Target, 3-hydroxyacyl-ACP dehydratase from Flavihumibacter: MILTGDFFTMQTLDKGDGMVKAGLLWNAEHPIFKGHFPGQPVVPGVCMIQLIQETLEQALDKPVQLISSSQIKFLHVIDPHQFPATDLLIQYSVNAMGTYQVSSTLQLGNTTFLKMNAVFSA

Starting minibinder: QMTFLEILVKIVLAYILKGESPEEVYERLSPENKRKFDKIMEQFKGEDIPGKAFFFYGEFPMDFSN

Predicted starting complex, target first:
Amino acid sequence: MILTGDFFTMQTLDKGDGMVKAGLLWNAEHPIFKGHFPGQPVVPGVCMIQLIQETLEQALDKPVQLISSSQIKFLHVIDPHQFPATDLLIQYSVNAMGTYQVSSTLQLGNTTFLKMNAVFSA
Amino acid sequence: QMTFLEILVKIVLAYILKGESPEEVYERLSPENKRKFDKIMEQFKGEDIPGKAFFFYGEFPMDFSN
């Protein structure tokens, strides 16, 4: 885990039947936000991708590796003072080869921050 | 061993937190991790990677495989 417990905390984690729901609390005072960006904190897009991998790893209780993404949409910036918490929904299926087809949405209410379709291997 | 995603996160965070250039971080990578990084960065040939790719705003596909 690179980000979990430091850049954000996972307040809740519900999992079952190819679905993972996580409540994420941003550490608004994290040094990343001082550098990205001074006067306007914004969650880096690469950190959103990384936290999806880390959340899936925790839910599956095993390491996974991002292989590809057919579509990554960054739809709204996250200022952690305006959006101190956000909700991550991961839906996945797994084939006999251990390959995960993953659809992820990071949102709060009617605001969608990220949508990503991805392939992970375990 | 590190995945490309982990290498990219490390480079972006070193820049944000310490002002380290991507080149400084790259030079500390193992030979195996350098090969992984070089192979994937060819997908972004001609792009302004430090400014645009690290922040991932917009819509785009990505391939983290071989």

Nothing here was tested at the bench: the structures and all changes in binding are a model's predictions.

## Candidate 1

Y57H/P61L/M62F was predicted to leave affinity about the same, and the starting design remained the parent sequence. All three mutations lay in the binder's C-terminal loop. Neither version could be placed reliably on the target, so there were no contacts to compare.

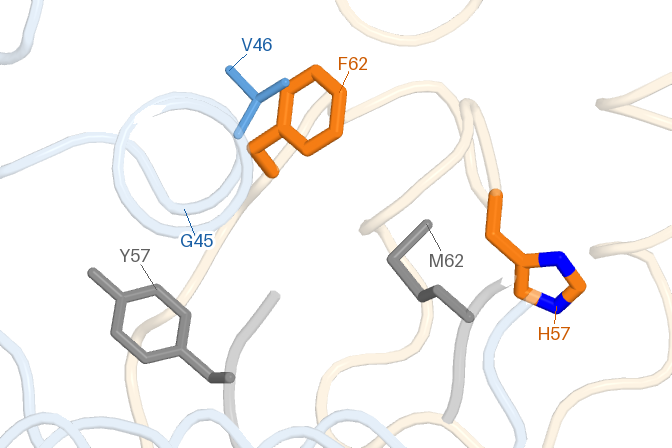
Y57H and M62F near target G45 and V46, with the old binder laid onto the new pose; old side chains are gray, new ones orange and target residues blue. Each close-up shows one of several predicted models, with close polar atoms joined by dashes; the text counts only contacts that most of the models share.

## Candidate 2

L17I made no appreciable difference to predicted binding and was not kept. It changed the branching of a hydrophobic side chain in helix 1, and the binder's placement stayed uncertain.

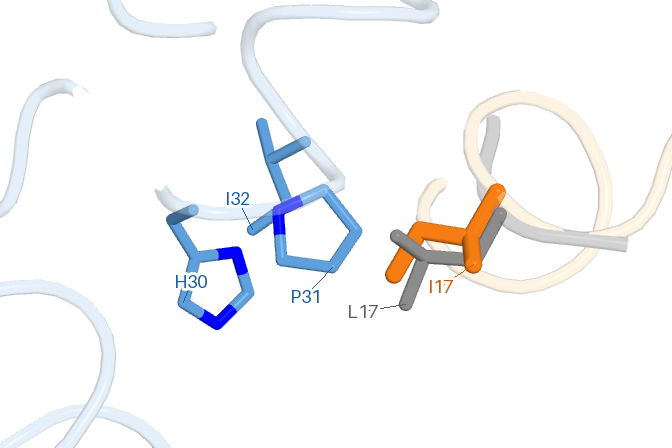
L17I with target H30, P31 and I32.

## Candidate 3

With L13D, the binder was predicted to bind worse than the parent sequence. Aspartate adds charge and favors a helix less than leucine does, either of which might have hurt helix 1. There was no dependable pose to settle the cause.

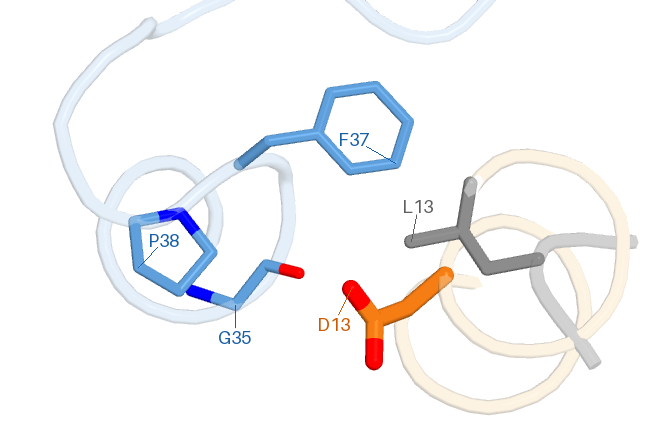
L13D near target G35, F37 and P38, with the old binder laid onto the new pose.

## Candidate 4

I16V/F56L/Y57L was expected to reduce affinity and was dropped. It shortened a side chain in helix 1 and removed two aromatic rings from the C-terminal loop. The binding mode remained unresolved, and no single mutation could be blamed.

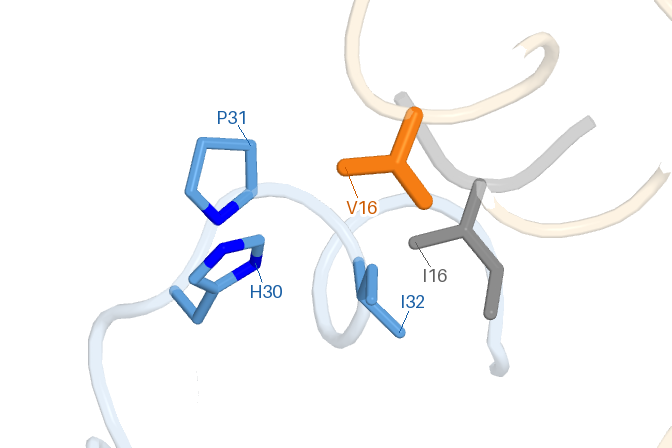
I16V near target H30, P31 and I32, with the old binder laid onto the new pose.

## Candidate 5

F56G was expected to enhance affinity greatly, and this candidate became the parent sequence. The binder now took a defined position. Its helix 1 lay against hydrophobic target residues, including I32 and I49, while its C-terminal loop formed backbone hydrogen bonds with the target strand carrying I72 and F74.

G56 itself only grazed target G45 and F74, so the benefit was probably indirect. Removing the ring may have relieved crowding, or glycine may have allowed a turn that brought the loop alongside the strand.

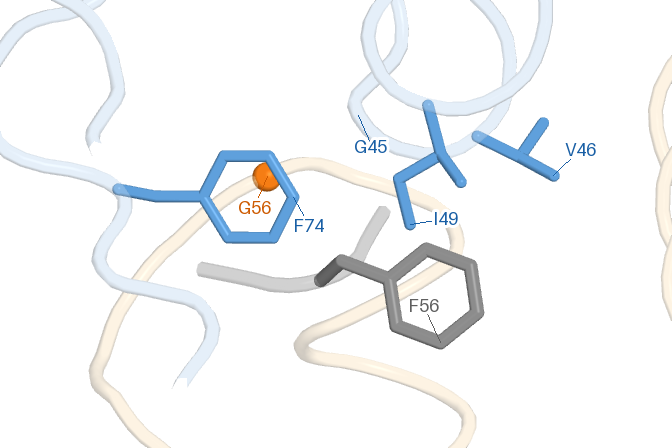
F56G with target G45, V46, I49 and F74.

## Candidate 6

E47Q was predicted to be tolerated, with no real gain, and the parent sequence was retained. Neither glutamate nor glutamine at this loop position had a lasting contact with the target, which probably explained why the charge mattered little.

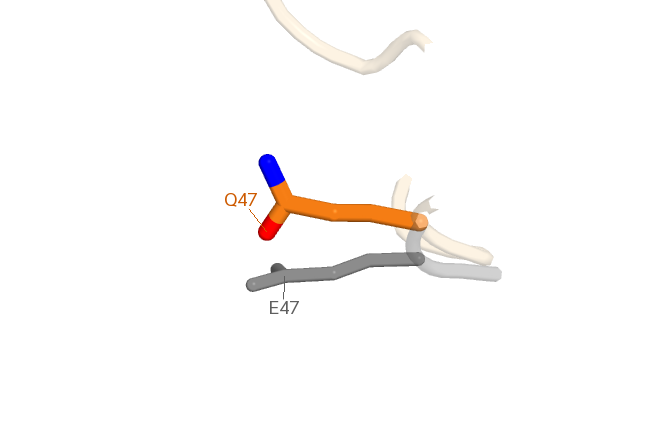
E47Q, with no target residue close enough to be drawn.

## Candidate 7

The E59F candidate was expected to be a weaker binder and was set aside. In the binder's loop, E59 had hydrogen-bonded to target Q71 and rested against K73. Phenylalanine still touched K73 but could not supply that bond, and a new hydrogen bond from the backbone of binder F54 to target H36 did not compensate. This site appeared to prefer a polar partner, plausibly an acidic one given the adjacent lysine.

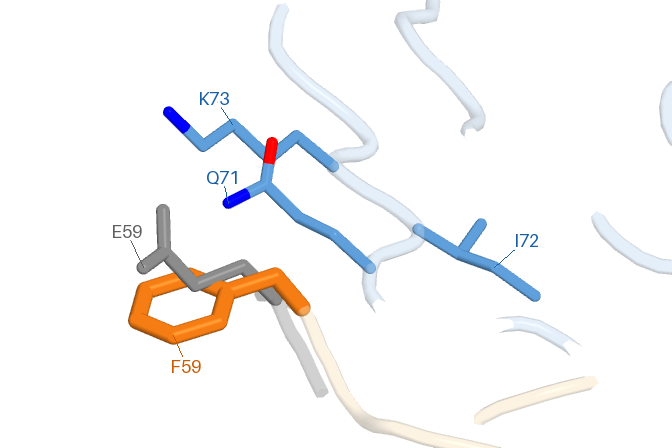
E59F with target Q71, I72 and K73.

## Candidate 8

L5A/L17D/G58P was predicted to be severely damaging and was rejected. The binder lost its defined placement altogether. In helix 1, L5 had contacted target I49 and L66, and L17 had covered target P31 and I32. In the loop, G58 had shared a backbone hydrogen bond with target F74.

Each mutation was a plausible culprit. Alanine removes hydrophobic bulk, aspartate puts charge against a nonpolar patch, and proline restricts the backbone and lacks an amide hydrogen.

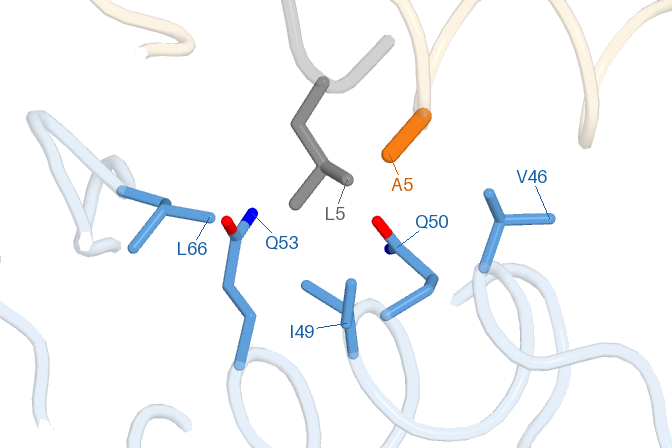
L5A with target V46, I49, Q50, Q53 and L66.

## Candidate 9

L5I was inferior by the score, so leucine stayed. Isoleucine reached the same target residues, I49 and L66. Elsewhere, binder E6 gained contact with target I2, while binder I16 lost target P44. Branching closer to the backbone may have nudged helix 1, suggesting that shape mattered here as well as hydrophobicity.

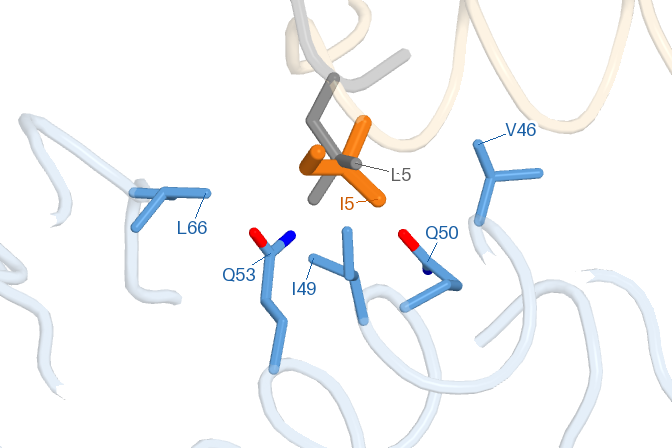
L5I with target V46, I49, Q50, Q53 and L66.

## Candidate 10

A53M was predicted to be advantageous and was carried into the parent sequence. Alanine, in helix 4, had offered only a backbone hydrogen bond to target V46. Methionine kept it, added another to target G45, and laid its side chain against V46 and I49. Neighboring binder F54 also gained a backbone hydrogen bond to target H36 and contact with F37. The long, flexible side chain probably filled hydrophobic space that alanine left empty and helped seat this helix.

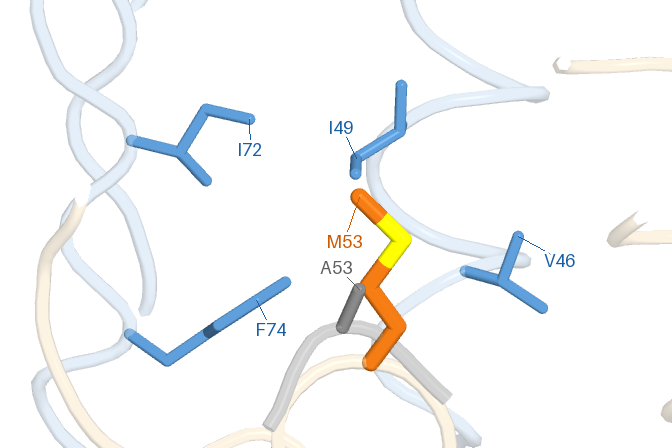
A53M with target V46, I49, I72 and F74.

## Candidate 11

A steep drop in affinity was predicted for F60E, which was discarded. Binder F60 had served two roles, hydrogen-bonding through its backbone to target I72 and setting its ring against I72 and F74. Glutamate maintained neither. Binder F54 also lost target F37, and binder P61 lost target S70. The ring had likely anchored the loop on a nonpolar surface that was poorly suited to a carboxylate.

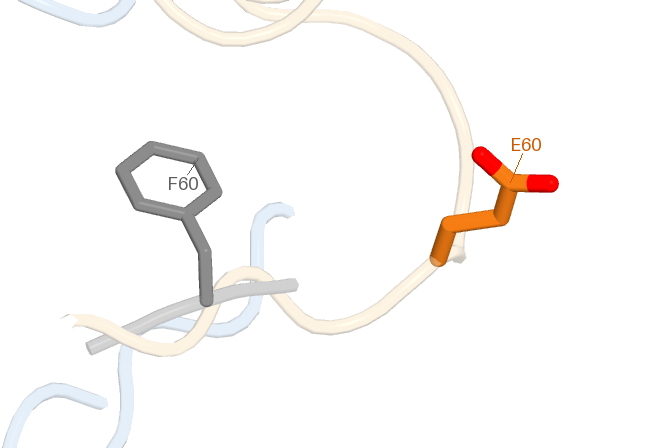
F60E, with the old binder laid onto the new pose and no target residue close enough to be drawn.

## Candidate 12

Q43M/E47Q/F55A was predicted to bind better, and all three mutations entered the parent sequence. Binder positions 43, in helix 3, and 47, in the following loop, had no steady contact with the target before or after. In helix 4, F55 had leaned on target F37, whereas A55 only brushed H36, V42 and V77.

Farther along the binder, M62 gained contact with target I72 and D63 with S68, although S65 lost its backbone hydrogen bond to target I67. A smaller residue at 55 may have let the loop settle differently. E47Q alone had been neutral in an earlier parent sequence, but neither Q43M nor F55A was tried singly, so the source of the gain remained open.

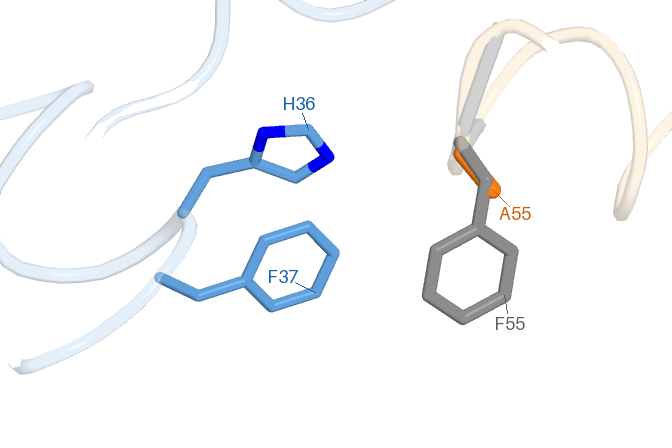
F55A with target H36 and F37.

## Candidate 13

I16V/K52M/F54V was expected to be a much weaker binder and went no further. Binder I16 had spanned target I32, G35, H36 and P44, but valine reached only I32 and H36. At binder position 54, valine preserved the interactions with H36 and lost F37. Position 52 just skimmed target F74, whether lysine or methionine.

New contacts from binder L8, V9 and M53 did not make up the difference. Thinner coverage around target H36 was a likely cause, though the mutations' separate effects were unknown.

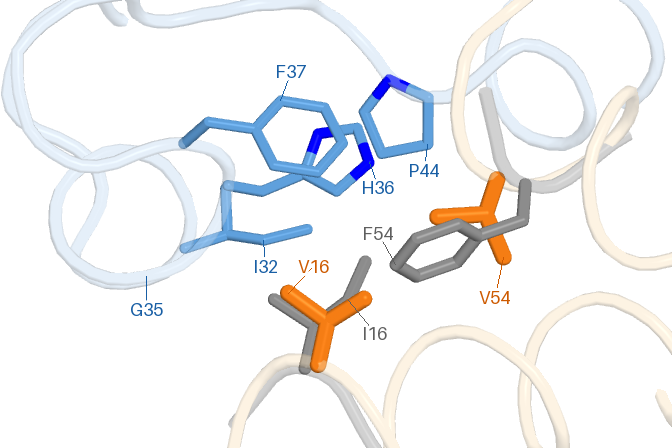
I16V and F54V with target I32, G35, H36, F37 and P44.

## Candidate 14

Predicted affinity was essentially unchanged by K10Y, and the parent sequence stood. Neither side chain at this helix 1 position engaged the target consistently. The pose nevertheless shifted: binder F4 gained a backbone hydrogen bond and contact with target Q65, and binder L8 met target V46, while binder V9 and M53 lost their hold on V46. These changes apparently balanced out.

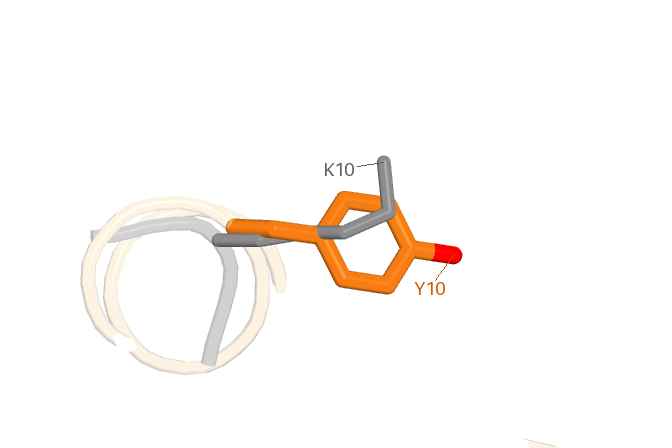
K10Y, with no target residue close enough to be drawn.

## Candidate 15

Y57H, now on its own, was also predicted to be neutral and was not adopted. The binder's loop tyrosine had touched target F74 only lightly, and histidine made no persistent contact. The pose shifted with the same gains and losses as for K10Y, suggesting an alternative seating of similar quality rather than a specific effect of histidine.

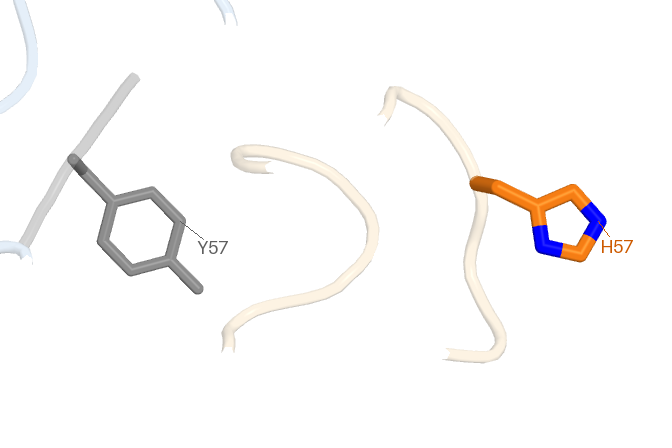
Y57H, with the old binder laid onto the new pose and no target residue close enough to be drawn.

## Candidate 16

V9Y was expected to reduce affinity sharply and was rejected. From helix 1, valine had fitted against target V46 and Q50. Tyrosine kept V46, lost Q50 and extended to target I2 and L3. Binder L5 also gained target L66, and binder M53 gained I49 and F74. These added contacts did not explain the decline; the bulky, hydroxyl-bearing ring may have fitted poorly in a space suited to valine.

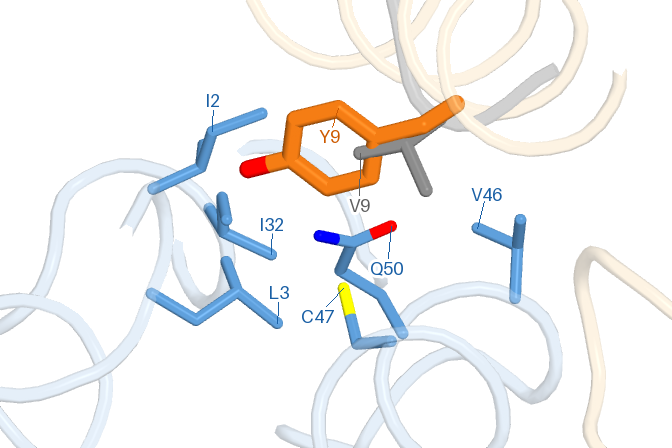
V9Y with target I2, L3, I32, V46, C47 and Q50.

## What the predictions favor

The best design overall was candidate 12, carrying Q43M/E47Q/A53M/F55A/F56G. It had a confidently modelled interface and was predicted to bind far better than the starting design.

Final sequence: QMTFLEILVKIVLAYILKGESPEEVYERLSPENKRKFDKIMEMFKGQDIPGKMFAGYGEFPMDFSN

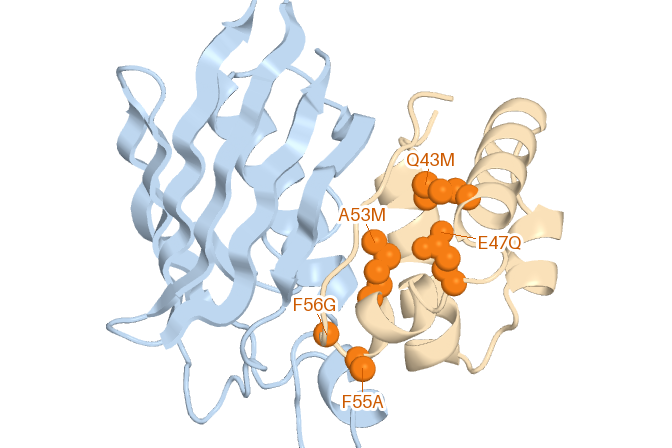
The whole final complex, with the target pale blue, the binder pale orange and side chains that differ from the start as orange spheres.

The predictions favored a well-fitted aliphatic face on helix 1. Binder L5 lay against target I49, Q50 and Q53, and the compact V9 against V46 and Q50. Binder V12 met target V46, while L13, I16 and L17 covered the region around target I32.

In helix 4, the preferred residues were a long hydrophobic methionine at 53 against target V46 and, less certainly, an aromatic ring at 54 against target H36 and F37. Glycine at 56 gave the largest predicted step forward, and alanine was accommodated at 55.

The C-terminal loop was held by backbone hydrogen bonds from binder G58, F60, M62 and F64 to target F74, I72, S69 and I67, respectively. There the models favored a hydrogen-bonding side chain at 59 for target Q71 and a hydrophobic ring at 60 for target I72 and F74.

The predictions argued against bulky aromatics at binder positions 9, 56 and 59, isoleucine at 5, and acidic residues at 13 and 60. Trimming positions 5, 16 or 54, adding charge at 17 and placing proline at 58 were also suspect, but were tried only in combinations. Positions 10, 47 and 57 tolerated the single mutations tried.